The binder covered a mixed surface on a polymerase beta nucleotidyltransferase domain-containing protein from Eubacteriales: one face of a helix, the neighbouring strands, an acidic loop and the N-terminus.

Target sequence: MVTDLRLNQNIIERVKSESVLLICNAMDKDIRKIILYGSCSRGDFSDDSDIDIALVVACDRMEINKYGDLLAEIATKLAADYLAIVNFVCLPEKEFEERREWYPYYKNIDREGVLLYGRQVL

The starting design was a 64-residue minibinder that met this surface with two helices: SSEEERKLKEGIEAFIMVVRITIHILKTKDGERKENYQRLLRTFKRELAERLEFLARWVEKNLN

Co-folded model of the target and the binder:
């Protein structure tokens, strides 16, 4: 089986694992959580759905911009390797923790998302 | 022959990705998603062009 051109659960699982490895290598100590959200986390994805991944980072909004080119490279690699469209969004840790209980977008990621990587802060 | 088959398969994959990404660009209102799609489109357009050029040269060399 050389290539499945349609998004399926096997592709999603491979992209989840590879994303964790690539992101952790690229962001090192700045990455706090990696969260699968959207249709792939709900299980209602279609053949051409995106794979949506939220990155909670220990950076403010201005500092996060330093990762833009690197995230673009990772998304391109995943598209080439798996024919999957991955959308990364970076969320500053402070903003995410302050808003995840009430801001609909962050609340949805927090409640619906599947944690792929993360440290529990007590 | 095996390498030629691989290059043709990669061309088919690139074409399908160009179509999918183009449809996403036409449907989306989200600026960040659109930028991601446009970056991916550049990659797969280039790949497709390279594979079509390979096919054209191969046909010229082997079937003419």
């Amino acid at each position: 089986m050389v290539t499945d051109l349609r998004l399926n659960q096997n592709i999603i699982e491979r992209v989840k694992s590879e994303s964790v490895l690539l992101i952790c290598n690229a962001m090192d100590k700045d990455i706090r959580k990696i969260i699968l959200y959207g249709s792939c986390s709900r299980g209602d994805f279609s053949d051409d759905s995106d794979i949506d991944i939220a990155l909670v980072v220990a950076c403010d909004r201005m500092e996060i911009n330093k990762y833009g080119d690197l995230l673009a490279e990772i998304a391109t690699k995943l598209a080439a390797d798996y024919l999957a469209i991955v959308n990364f969004v970076c969320l500053p840790e402070k903003e995410f923790e302050e808003r995840r209980e009430w801001y609909p977008y962050y609340k949805n990621i927090d409640r619906e998302g599947v944690l792929l990587y993360g440290r529990q802060v007590l | 022959s095996s390498e030629e088959e691989r290059k043709l398969k990669e061309g088919i994959e690139a074409f399908i990705m160009v179509v999918r990404i183009t449809i996403h660009i036409l449907k989306t209102k989200d600026g960040e998603r659109k930028e991601n799609y446009q970056r991916l489109l550049r990659t797969f357009k280039r790949e497709l062009a390279e594979r079509l050029e390979f096919l054209a040269r191969w046909v010229e060399k082997n079937l003419n």

All structures and outcomes here were computed, with each effect judged by comparing predicted interfaces, and nothing was measured.

The first design carried R20F/H24T/R33S. On binder helix 1, R20 and H24 had hydrogen-bonded to the target backbone at L5 and D48, respectively. On helix 2, R33 had formed salt bridges with target D50 and D52. The variant was predicted to underperform the start by a wide margin, and the model could not place it reliably. Losing positive charge beside the aspartates was a plausible cause, though the mutations could not be separated.

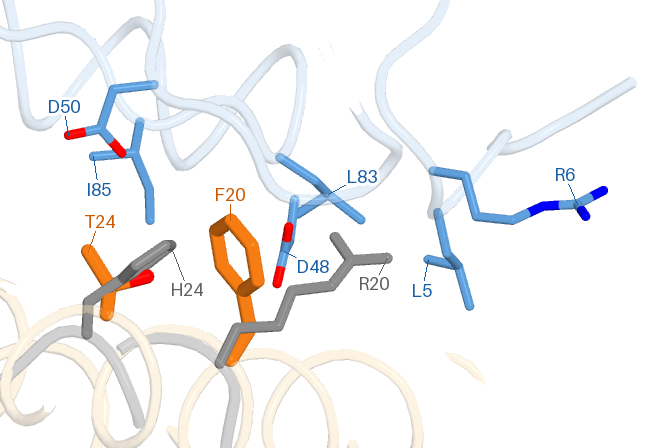
R20F and H24T near target L5, D48 and D50, overlaid on the earlier pose, with old side chains gray, new ones orange and target residues blue. In every panel, a dashed line is a polar contact in that particular model; the discussion ignores those that don't recur across predictions.

Y37H changed a helix 2 tyrosine that hydrogen-bonded to target D50 and lay against D50 and I85. Taken on its own, it appeared to disfavor binding in the prediction, and the pose became uncertain. The shorter histidine may have been unable to reach D50 while covering I85.

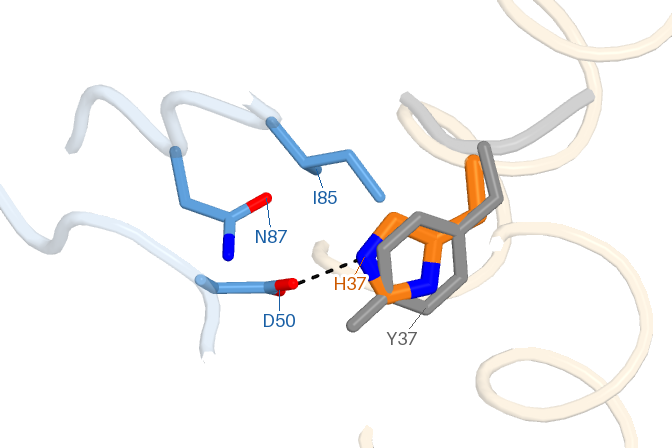
Y37H beside target D50, I85 and N87.

Y37R put arginine in place of the same tyrosine. The predicted effect on binding was negative, again without a dependable pose. Since even a positive charge did not help near D50, both results suggested a need for tyrosine's particular shape and hydroxyl position.

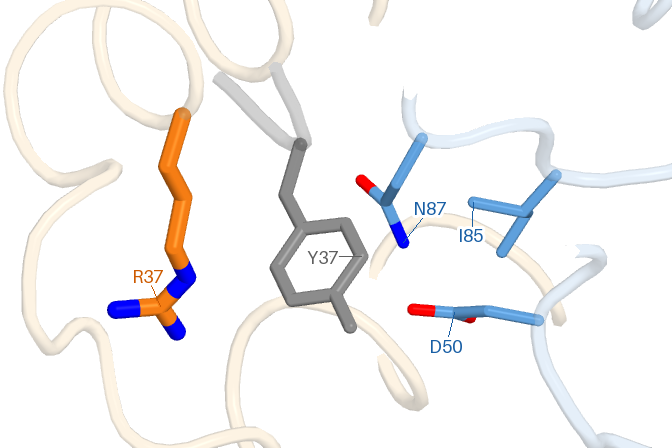
Y37R overlaid on the earlier pose, with target D50, I85 and N87.

M17L altered a helix 1 residue resting on target L83. This binder was predicted to roughly match the start, which remained the best design so far. Leucine touched both A79 and L83, so the patch seemed to accept either hydrophobic side chain.

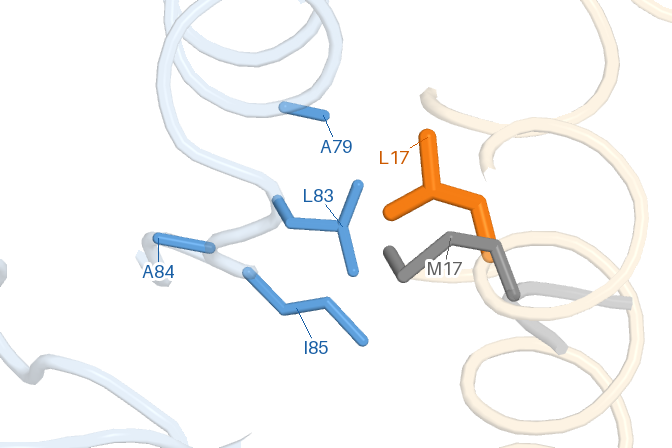
M17L with target A79, L83 and I85.

R20L/Y37N/L40E replaced the binder's hydrogen-bond partners for target L5 and D50, along with a leucine seated on target A75 and T76. Together, they appeared to strongly disfavor binding, and no trustworthy complex was predicted. Besides removing those polar groups, the design put a carboxylate where burial would probably be costly.

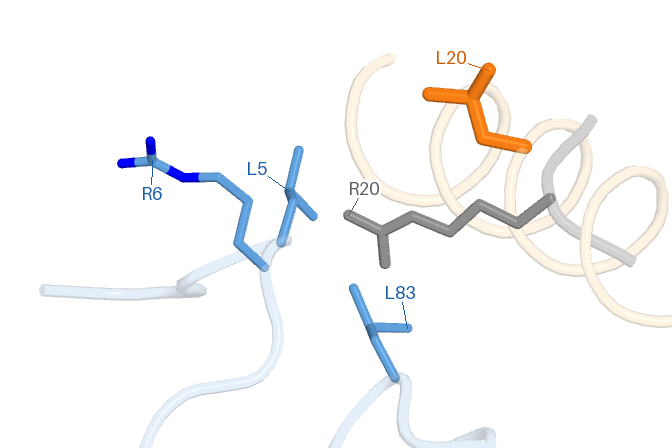
R20L overlaid on the earlier pose, near target L5, R6 and L83.

Next came E13L/N36Y/R39S. Binder E13 had hydrogen-bonded to target T3 and touched L83, N36 had hydrogen-bonded to N87, and R39 had only grazed A72. The predicted effect was strongly negative, with no settled pose. Lost hydrogen bonds or crowding by the tyrosine could have been responsible.

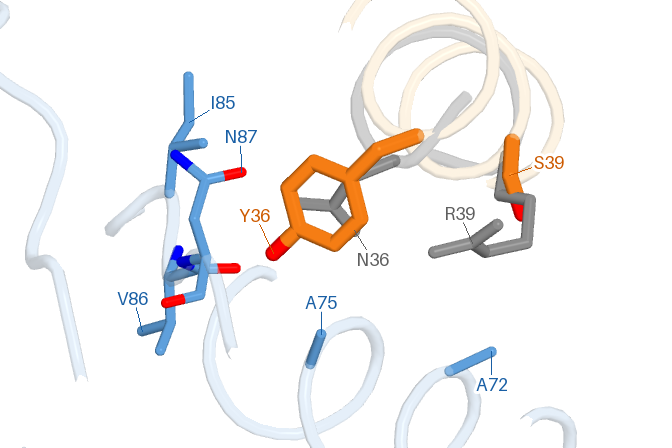
N36Y and R39S overlaid on the earlier pose, with target A72, A75 and N87.

In H24R/T43I/K45L, the old histidine had contacted target D48 and I85, the threonine had rested on T76, and the lysine had no consistent partner. This binder was predicted to outbind the start and became the best design so far. R24 kept the backbone hydrogen bond to D48 and added salt bridges with D48 and D50, although binder R20 lost its bond to L5. I43 stayed on T76, and L45 made no lasting contact. A long, positive side chain at the acidic loop was the likeliest explanation, but H24R was never tested alone.

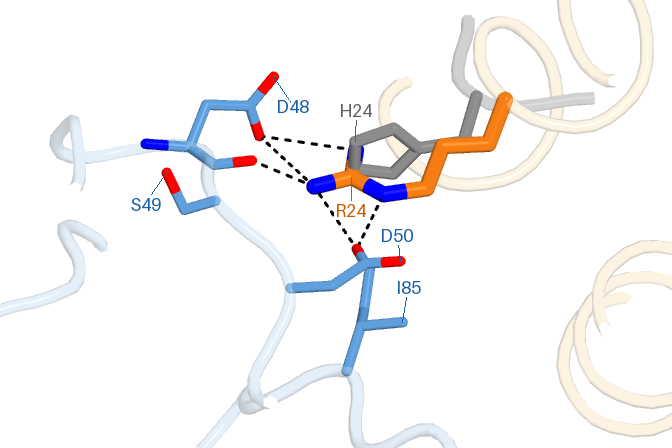
H24R with target D48, S49, D50 and I85.

R39W/L48H/R57E was added to that design, all on helix 2. R39 now lay against target A72, while binder L48 and R57 had no steady partners. The combination appeared to favor binding in the model and was carried forward. W39 covered target D69 and A72, H48 reached A80, and E57 stayed out of contact. Binder I43 and F44 also extended their packing, while N36 lost a bond to the backbone of target V86. Broader coverage of the target helix may have produced the gain, which could not be assigned to any one mutation.

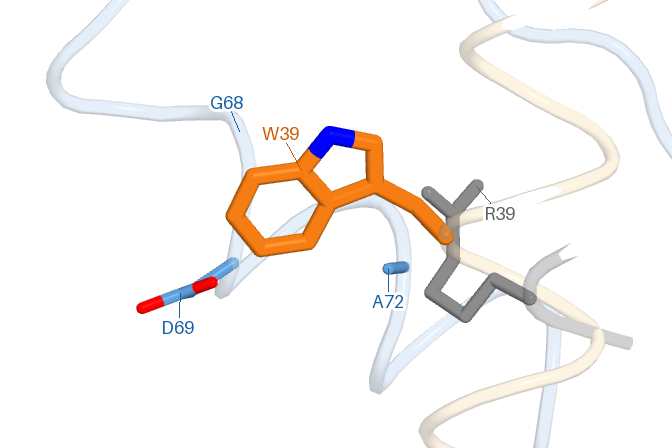
R39W with target G68, D69 and A72.

K9R changed a helix 1 lysine that touched target M1. Its predicted effect was neutral, and it was not kept. Arginine made the same contact, as suited a similarly long, positive residue. Binder W39 lost its packing on D69 and A72 at no evident cost, a reason for caution in crediting the tryptophan earlier.

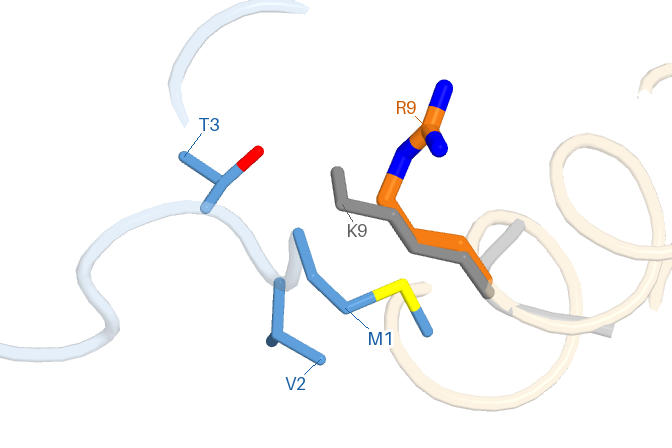
K9R beside target M1, V2 and T3.

I16E/R24N/H48G replaced the binder residues touching target L5, the D48/D50 pair and A80, respectively. This variant was predicted to fall far short of the best design so far and could not be positioned with confidence. It put a charge against leucine, removed salt bridges and introduced a helix-weakening glycine, any of which could have hurt.

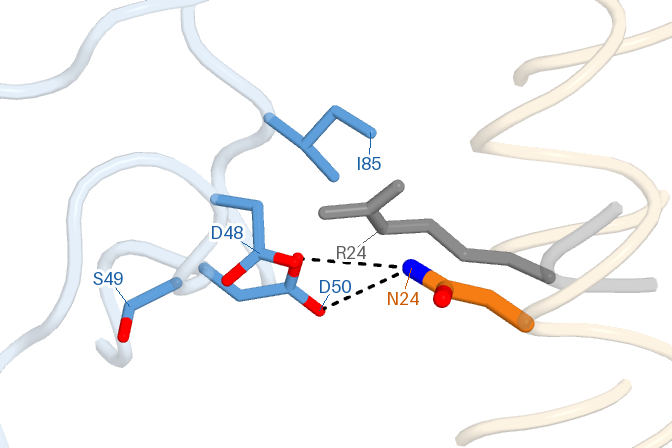
R24N with target D48, D50 and I85.

R20F/F44Y/H48Y followed. By now, binder R20 formed a salt bridge with target D48, hydrogen-bonded to the L83 backbone and lay on I85. F44 covered T76, A79 and A80, and H48 touched A80. The set appeared to strongly disfavor binding in the prediction. All the new rings found packing partners, F20 on L5, D48 and I85 and the tyrosines on the target helix. However, R20's polar bonds were gone, as was binder R24's salt bridge to D48, suggesting that packing could not replace charge pairing here.

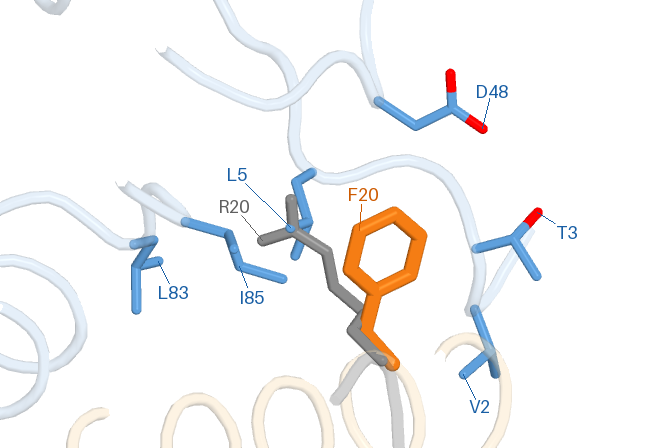
R20F among target L5, D48, L83 and I85.

K9L/I43Q/F44V changed the binder's contact with target M1, the isoleucine on A72, E73 and T76, and the phenylalanine on T76, A79 and A80. The predicted effect was strongly negative. L9 shifted to V2, Q43 retained only T76, and V44 lost steady contact altogether. Binder N36 also lost its bond to N87. Valine was probably too short to reach the target helix, though the other mutations may have contributed.

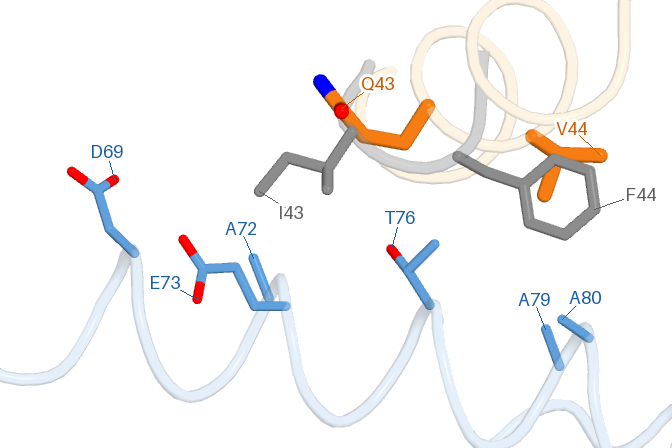
I43Q and F44V facing target A72, E73, T76, A79 and A80.

I43T restored the original threonine where isoleucine lay on target A72, E73 and T76. This binder was predicted to outbind the best design so far and replaced it. Threonine touched the same residues, and binder E5 gained a distant contact with M1, so the contacts offered little explanation. A smaller, polar group may have suited the spot beside E73 and T76. Evidently, a mutation inherited from an improved combination was not necessarily worth keeping.

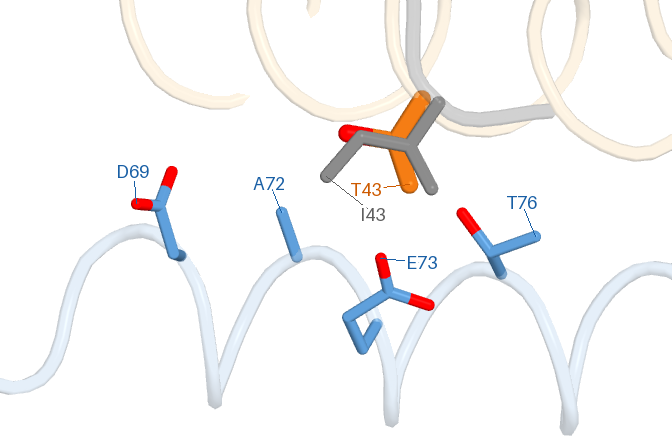
I43T with target A72, E73 and T76.

R20S shortened the arginine that engaged target D48, L83 and I85. Taken on its own, it appeared to disfavor binding in the model. Serine only brushed I85, and binder R24 again lost its salt bridge to D48. This suggested that R20 both bound the acidic loop and helped position its neighbour, consistent with the combinations that had removed it.

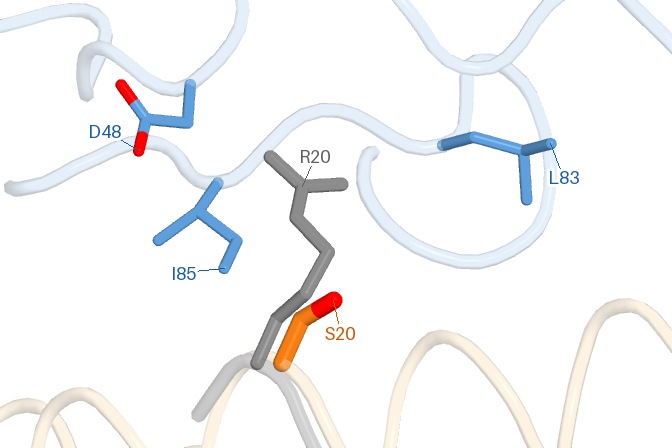
R20S with target D48, L83 and I85.

Q38E changed a helix 2 residue with no regular target contact. The predicted effect was neutral, and it was not adopted. Glutamate also stayed clear of the target, which probably explained why its charge mattered little. Binder E5's contact with M1 disappeared without apparent penalty.

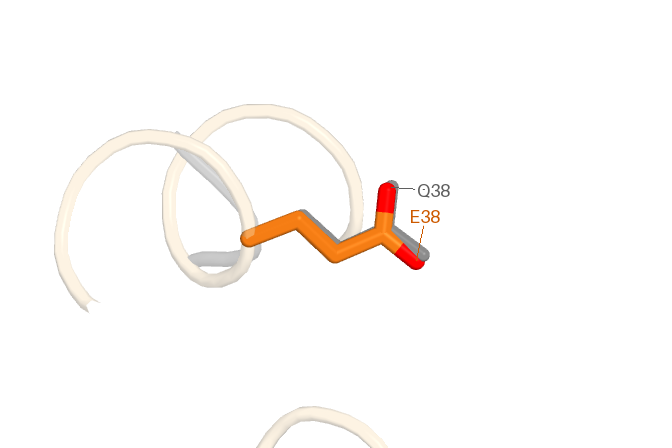
Q38E, with no target residue close enough to be drawn.

R24Q/N36D/Y37N replaced the arginine paired with target D48 and D50, the asparagine bonded to N87 and the F88 backbone, and the tyrosine bonded to D50. The variant was predicted to bind far more weakly than the best design so far, and its placement was unreliable. Removing partners for the aspartates while adding a negative charge probably made a poor fit for this acidic region.

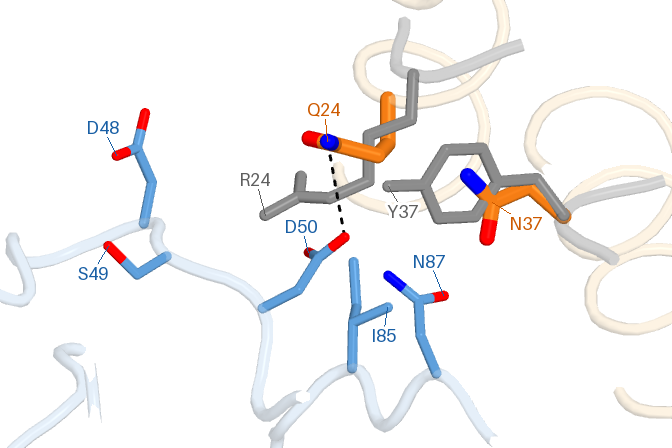
R24Q and Y37N near target D48, D50 and N87.

The best design overall was the one produced by I43T, which differed from the start by H24R/R39W/K45L/L48H/R57E. It had a confidently modelled interface and was predicted to bind far better than the start.

Final sequence: SSEEERKLKEGIEAFIMVVRITIRILKTKDGERKENYQWLLRTFLREHAERLEFLAEWVEKNLN

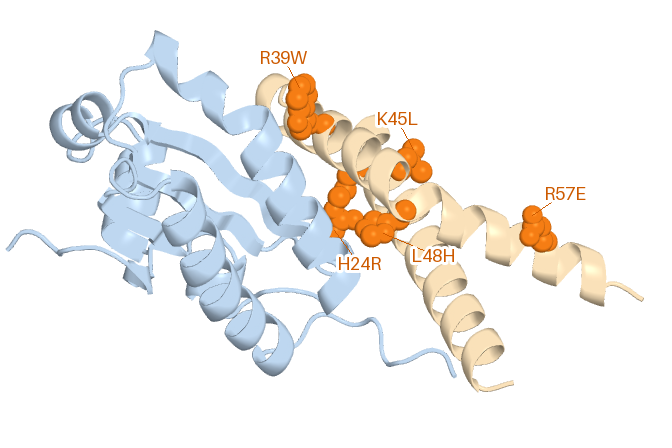
The final complex, with the target pale blue, the binder pale orange and side chains that differ from the start as orange spheres.

Overall, the predictions favored long, positive side chains facing target D48, D50 and D52, supplied by binder R20, R24 and R33. They also favored tyrosine at binder position 37 to bond with D50, and keeping N36 against N87. Along the target helix, the preferred arrangement was hydrophobic L40 and F44, a small polar T43, and W39 and H48 at either end. Binder I16 covered target L5, and either methionine or leucine at 17 suited L83. Only positions 20, 37 and 43 showed a preference in single mutations, so the rest was less certain. The changes to avoid, as modelled, were replacing Y37, stripping positive charge from beside the acidic loop and, more tentatively, shrinking F44 or putting carboxylates at binder positions 16, 36 or 40.